# Designing a minibinder for an excinuclease domain

An arginine in a surface loop marks this site on the target, the excinuclease ABC C subunit domain protein from Thermotogaceae. It forms hydrogen bonds with the backbone of the starting design, a 91-residue minibinder. All structures and outcomes here are computed predictions, plausible but untested by experiment.

Target sequence: MKRIKAREIQKKWSPFKEEKIKDVPDVFGVYELADENREIVYIGHGKLKERLSEHFRKKTCPGARFFRYEKTSNKERAEEREKALLKRFEKENKRLPECNKRLG

Starting binder: GEEERAEYRELRREVRAVKARFTAADPEFAARLKKEAEEEGPALDESSLPTEAQRRRLRLLKALQKALRRSYYDPAYNEEVRRLAALYRAQ

Modelled complex:
């Protein structure tokens, strides 16, 4: 039996800029950061505006140039979506996204 | 550590220099790159570019940017960044 892959976040990629982040609702959800080529560099969850703002201000993922997100009804659903998207990424790429891995 | 971060900043400067050379040489290409960076949607597709020179430059820039991003997390990619940057420095 073939495993069903998690669906992608449906929103279009938006430029990773402060003015775009201000339009993001501060509710629970899952989000992805991507580089100039829209290749995913980070997958996370939480209060969307808060988390995206923190990534932007602290430059936690310096290669990030675009973002997209999906609202969820609560934190637990956001965690489930994050795990599903991470599993999909790992299956397709045989690694975690670069920003999910820490240089050390 | 600090030496690795300094190396990354040097590589980033080199990649930016390649982009600056291509955009200075081709204002239409520059405008397309700017629009891609500022608008929602997918990455610029090379098939949408009218000339082969623009397509080759886009391919090189995308490869450079990807290698640079990877070099931040893995110094093994530093040489890939330098190799790619060197392909067009003589042009």
């Amino acid at each position: 039996m073939k495993r069903i892959k998690a669906r992608e976040i449906q929103k279009k990629w938006s430029p990773f800029k402060e003015e775009k982040i201000k339009d993001v609702p501060d509710v629970f959800g899952v989000y992805e950061l991507a580089d100039e080529n829209r290749e995913i560099v980070y997958i996370g969850h939480g209060k969307l505006k808060e988390r995206l703002s923190e990534h932007f201000r602290k430059k936690t993922c310096p290669g990030a140039r675009f973002f997209r997100y999906e609202k969820t009804s609560n934190k637990e659903r956001a965690e489930e979506r994050e795990k599903a998207l991470l599993k999909r990424f790992e299956k397709e790429n045989k690694r975690l996204p670069e920003c999910n891995k820490r240089l050390g | 550590g600090e030496e690795e971060r300094a190396e990354y900043r040097e590589l980033r400067r080199e990649v930016r220099a390649v982009k600056a050379r291509f955009t200075a040489a081709d204002p239409e290409f520059a405008a397309r790159l700017k629009k891609e960076a500022e608008e929602e949607g997918p990455a610029l597709d090379e098939s949408s570019l009218p000339t082969e020179a623009q397509r080759r430059r886009l391919r090189l820039l995308k490869a450079l940017q990807k290698a640079l991003r990877r070099s931040y997390y893995d110094p093994a990619y530093n040489e890939e960044v330098r190799r790619l940057a060197a392909l067009y420095r003589a042009q």

That arginine, Arg38, meets the binder's second helix and the loop after it, while the third helix lies across target Asp35, Glu39 and Glu98. Each mutant carries swaps in the binder and is compared with the reference, the best design so far. Its swaps are kept only if it becomes the new reference.

## The binder loop and its flanking helices

What happens when loop Gly41 goes to Ala and third-helix Tyr73 to Asp?

Result: The mutant ranks far lower, with no reliable placement on the target. Gly41 hydrogen-bonds through its backbone to target Trp13 and Arg38, and Tyr73 rests against target Glu98 and Cys99. A methyl group may distort the loop, or aspartate may repel Glu98.

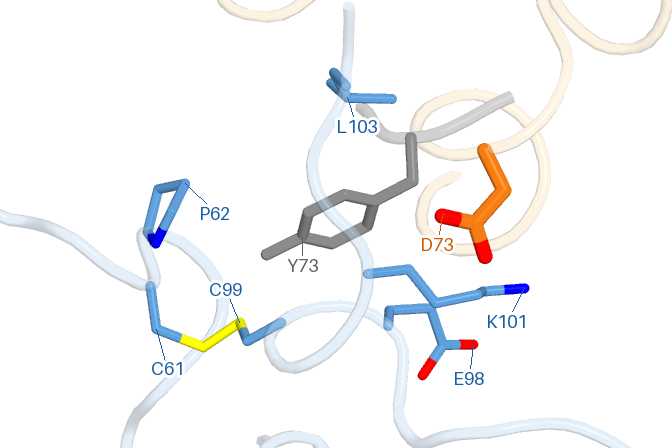
Tyr73 to Asp, overlaid on the reference pose, with the old side chain gray, the new one orange and target residues, including Glu98 and Cys99, blue. These views use one predicted model apiece and draw its polar contacts as dashes; the text counts only contacts that most of the models share.

How do Glu36 to Asn in the second helix and Ala86 to Glu in the fourth fare?

Result: They are predicted to improve binding, and both enter the reference. Asn36 keeps the backbone hydrogen bond to target Arg38 and adds one from its side chain, while position 86 has no lasting contact either way. Elsewhere, binder Glu39, Glu40 and Gln65 gain polar links to target Arg38, Lys20 and Asn37, respectively. Asn36 is a plausible cause, but is not tested alone.

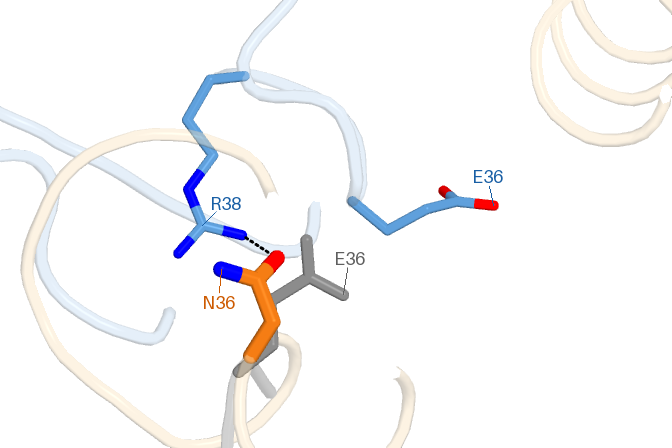
Binder Glu36 to Asn, beside target Glu36 and Arg38.

What about Glu39 to Gly with Leu44 to Pro, both in the loop?

Result: This pair comes out far behind in the prediction, and its pose is uncertain. Binder Glu39 bonds to target Arg38 through its backbone, while Leu44 has no steady partner. Glycine loosens a backbone and proline constrains it, so either could misshape the loop.

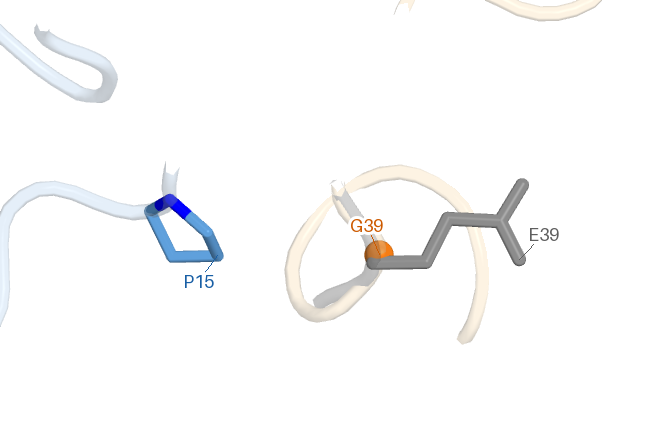
Binder Glu39 to Gly, near target Pro15.

What follows from Asn36 to Asp together with Pro42 to Leu in the loop?

Result: A much weaker binder is expected, with no dependable pose. Both original residues hydrogen-bond to target Arg38. Aspartate could in principle pair with arginine, which casts suspicion on losing proline, though the swaps are not separated.

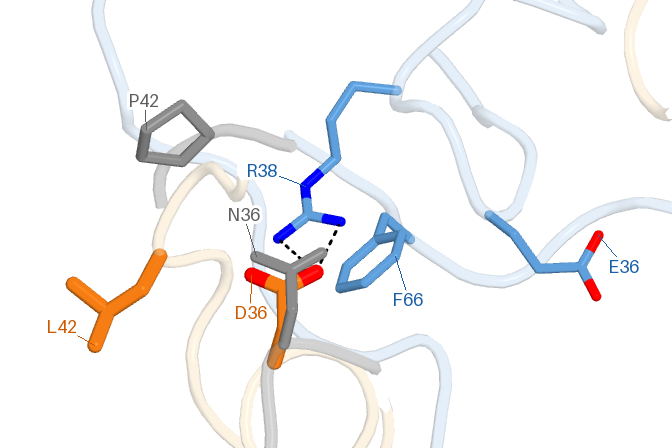
Asn36 to Asp and Pro42 to Leu, with target Glu36, Arg38 and Phe66.

How does Gly41 to Thr do alongside Arg69 to Val in the third helix?

Result: The mutant ranks lower and sits differently on the target. Arg69's salt bridges to target Asp35, Glu39 and Glu98 give way to valine contacts with target Leu96 and Asn100. The backbone at position 41 leaves target Trp13 and Arg38 for Arg102. Disturbing both attachment points probably lets the binder move.

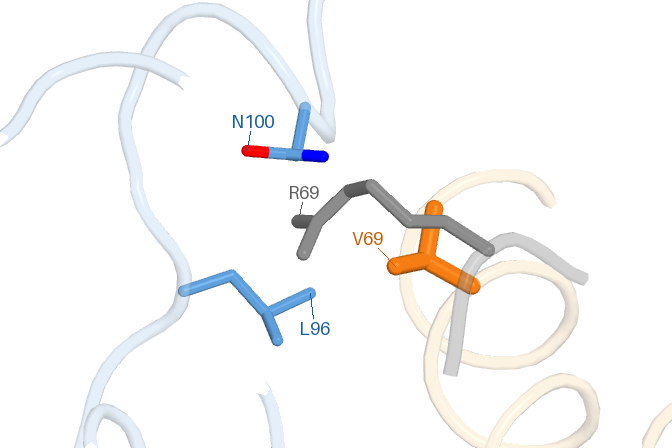
Arg69 to Val, with the old binder overlaid on the new pose near target Leu96 and Asn100.

What does Pro42 to Tyr do alone?

Result: It is predicted to impair binding severely, leaving no convincing pose. Proline's link to target Arg38 is through the backbone, so its ring probably serves to hold the loop in shape. That would also fit the leucine mutant.

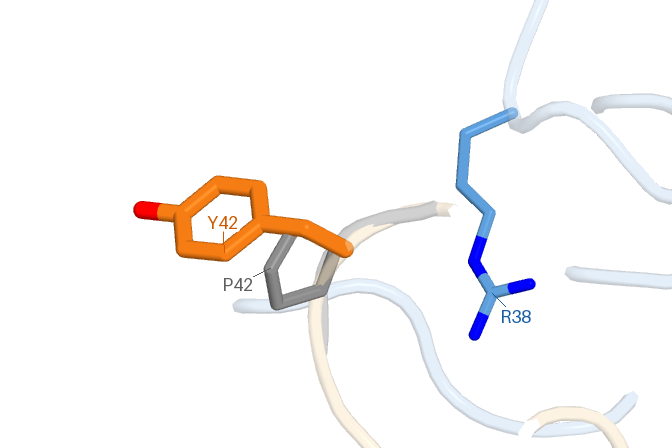
Pro42 to Tyr, beside target Arg38.

## The third helix and the loop's edges

What if Lys62 goes to Glu and Arg69 to Asp, both in the third helix?

Result: The design falls far behind in the prediction and cannot be placed with confidence. Lys62 lies against target Asn37, while Arg69 touches target Val41 and pairs with the surrounding acids. Reversing the charges likely turns attraction into repulsion.

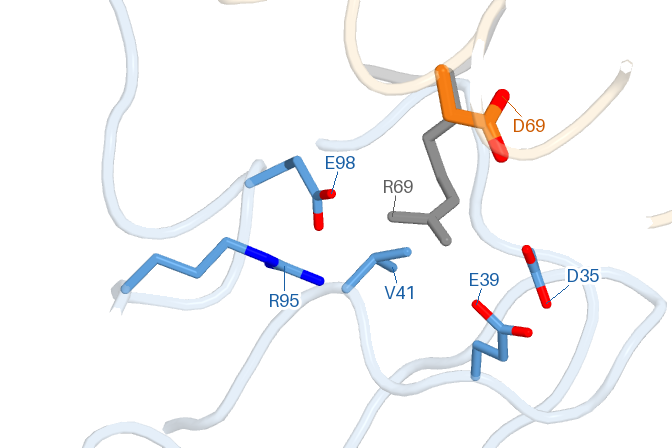
Arg69 to Asp, overlaid on the reference pose among target Asp35, Glu39, Val41, Arg95 and Glu98.

How do loop Glu40 to Ser and third-helix Arg70 to Gln compare with the reference?

Result: Weaker binding is expected. Glu40 hydrogen-bonds to target Ser14 and forms a salt bridge with Lys20, whereas the shorter serine only grazes target residues 13 to 15. Gln70 avoids the like charge of target Arg95 but gives up a salt bridge to Glu98. Either loss could matter.

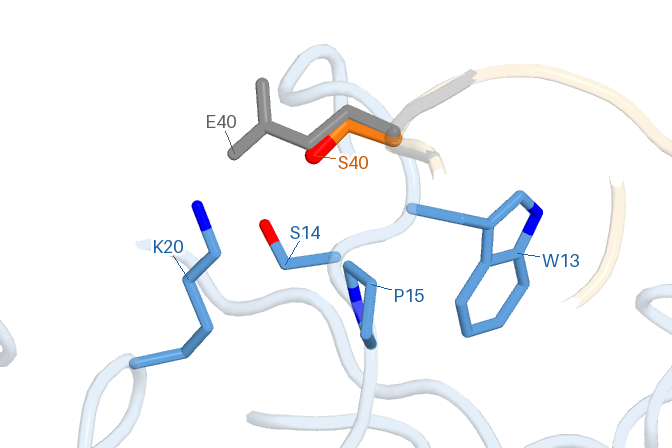
Glu40 to Ser, with target Trp13, Ser14, Pro15 and Lys20.

What comes of loop Ala43 to Gly with third-helix Lys66 to Tyr?

Result: The mutant ranks much lower, and its pose shifts. Glycine loses alanine's contact with target Asn37 and Arg38. Position 66 trades a salt bridge with target Glu39 for contacts with Leu96 and Lys101. Binder Glu39 and Pro42 also release target Arg38, and binder Glu40 releases Lys20, losses the new contacts apparently cannot offset.

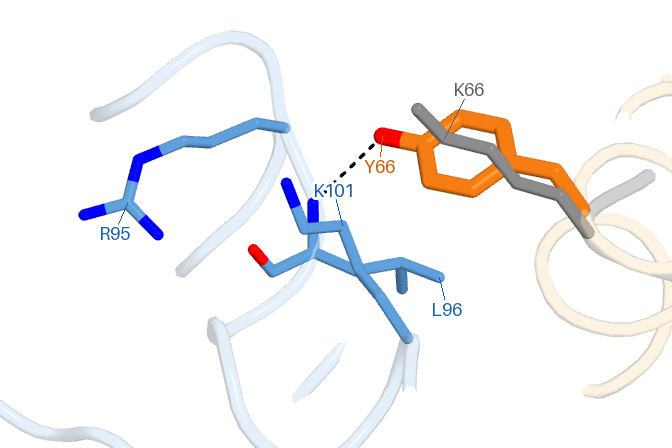
Lys66 to Tyr, with the old binder overlaid on the new pose near target Arg95, Leu96 and Lys101.

What about Arg12 to Glu in the first helix and Tyr72 to Met in the third?

Result: The pair comes out ahead in the prediction and is carried forward. Tyrosine only brushes target Pro62, while flexible, nonpolar methionine settles against its ring. Position 12 has no steady contact before or after, and binder Glu40 loses its bridge to target Lys20. Closer packing may explain the gain, though the charge reversal could contribute.

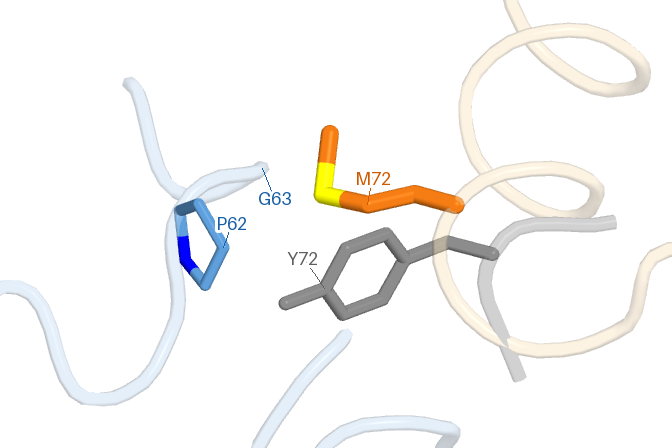
Tyr72 to Met, beside target Pro62 and Gly63.

What is the effect of Arg70 to Pro?

Result: Predicted binding is much worse, with no trustworthy pose. The swap removes a side chain that pairs with target Glu98. Proline also lacks the backbone hydrogen-bond donor a helix needs, so it may disturb neighbouring binder Arg69.

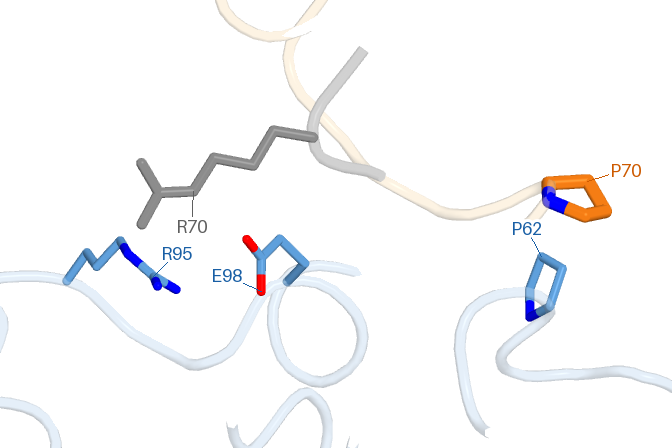
Arg70 to Pro, overlaid on the reference pose near target Pro62, Arg95 and Glu98.

## Side chains around the target arginine

How does the loop respond to Glu40 to Phe and Pro42 to Glu?

Result: This mutant ranks far below the reference, its placement unresolved. Glu40 touches target Lys12 and hydrogen-bonds to Ser14, a bond phenylalanine's ring cannot replace. Losing proline may again unsettle the backbone facing target Arg38.

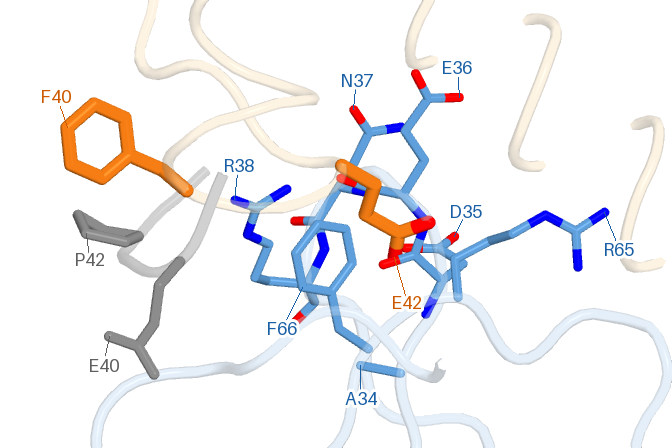
Glu40 to Phe and Pro42 to Glu, overlaid on the reference pose near target Glu36, Asn37, Arg38 and Phe66.

And Ala37 to Glu in the second helix, with Glu40 to Leu?

Result: Binding is predicted to suffer greatly, and no clear pose emerges. Ala37 lightly touches target Glu36 and Phe66, where a larger, acidic residue could be crowded or repelled. Leucine, meanwhile, has no polar group to offer target Ser14.

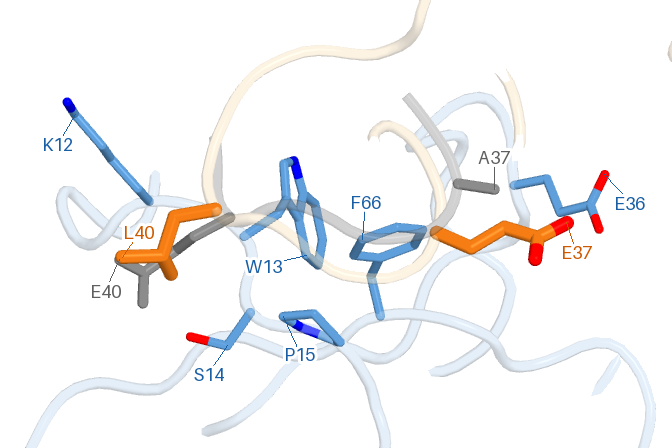
Glu40 to Leu and Ala37 to Glu, with target Lys12, Ser14, Glu36 and Phe66.

What does Ala43 to Arg do by itself?

Result: It comes out far behind in the prediction. Arginine lies against target Asn37 and Arg38 as alanine does, and binder Arg69 even gains packing with target Glu98. The contacts do not explain the drop.

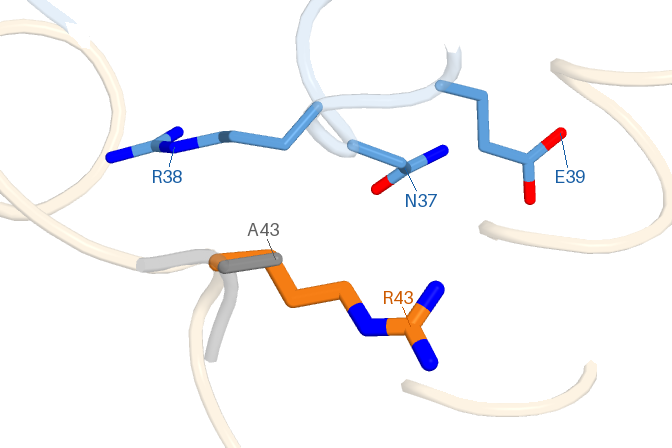
Ala43 to Arg, beside target Asn37, Arg38 and Glu39.

## The tip of the third helix

What happens with Tyr73 to Arg?

Result: A stronger binder is expected, and it becomes the reference. Arginine keeps tyrosine's contact with target Glu98, hydrogen-bonds to that residue's backbone and reaches target Lys101 and Arg102. Its length and donor groups seem to suit this loop. Binder Tyr8 now meets target Pro62, and binder Glu12 pairs with target Arg65. In exchange, binder Gln65 loses its hydrogen bond to target Asn37, and binder Arg69 loses its salt bridge to target Glu39.

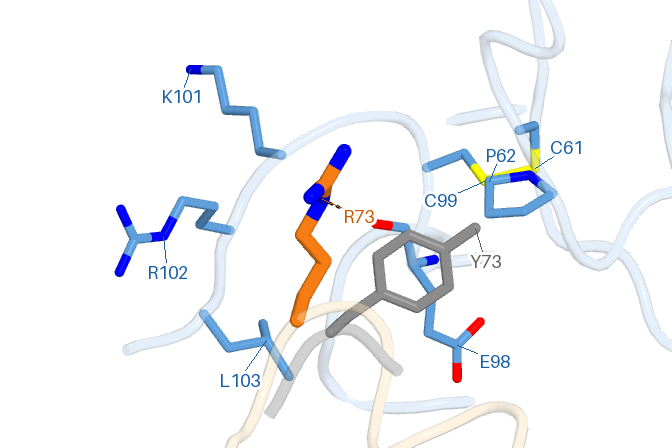
Tyr73 to Arg, with target Glu98, Cys99, Lys101 and Arg102.

How do Asn36 to Gln and Met72 to Phe fare?

Result: The mutant ranks lower. The longer glutamine keeps only the backbone bond to target Arg38. Phenylalanine retains methionine's contacts with target Pro62 and Cys99 but not Glu98, and binder Arg73 loses its bond to that residue's backbone. Either swap may spoil a close fit.

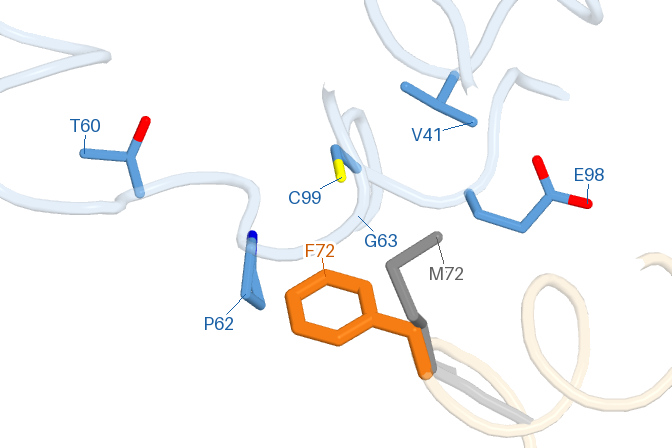
Met72 to Phe, among target Val41, Pro62, Glu98 and Cys99.

## The whole interface

The best design carries Arg12 to Glu, Glu36 to Asn, Tyr72 to Met, Tyr73 to Arg and Ala86 to Glu. It ranks far above the start, with a confidently predicted interface.

Final binder: GEEERAEYRELEREVRAVKARFTAADPEFAARLKKNAEEEGPALDESSLPTEAQRRRLRLLKALQKALRRSMRDPAYNEEVRRLAELYRAQ

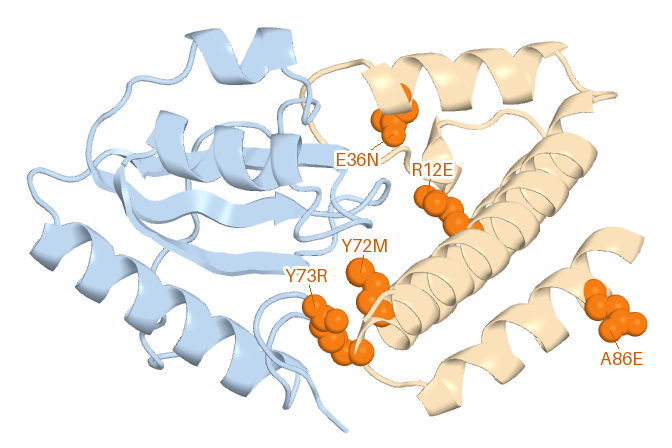
The final complex, with the target pale blue, the binder pale orange and the changed side chains as orange spheres.

The predictions favor a binder loop that presents its backbone to target Arg38 and Trp13. Single swaps support proline at 42 and alanine over arginine at 43. Paired swaps suggest, less firmly, asparagine at 36, glycine at 41 and glutamate at 40, facing target Ser14.

On the third helix, they favor arginines at 69 and 70 for the target's acidic patch, flexible methionine at 72 against target Pro62, and arginine at 73 reaching the backbone of target Glu98. Only the gain at 73 is isolated. They argue against acidic residues on this helix face, proline within the helix, hydrophobic residues at 40 and swaps that alter the loop's backbone preferences.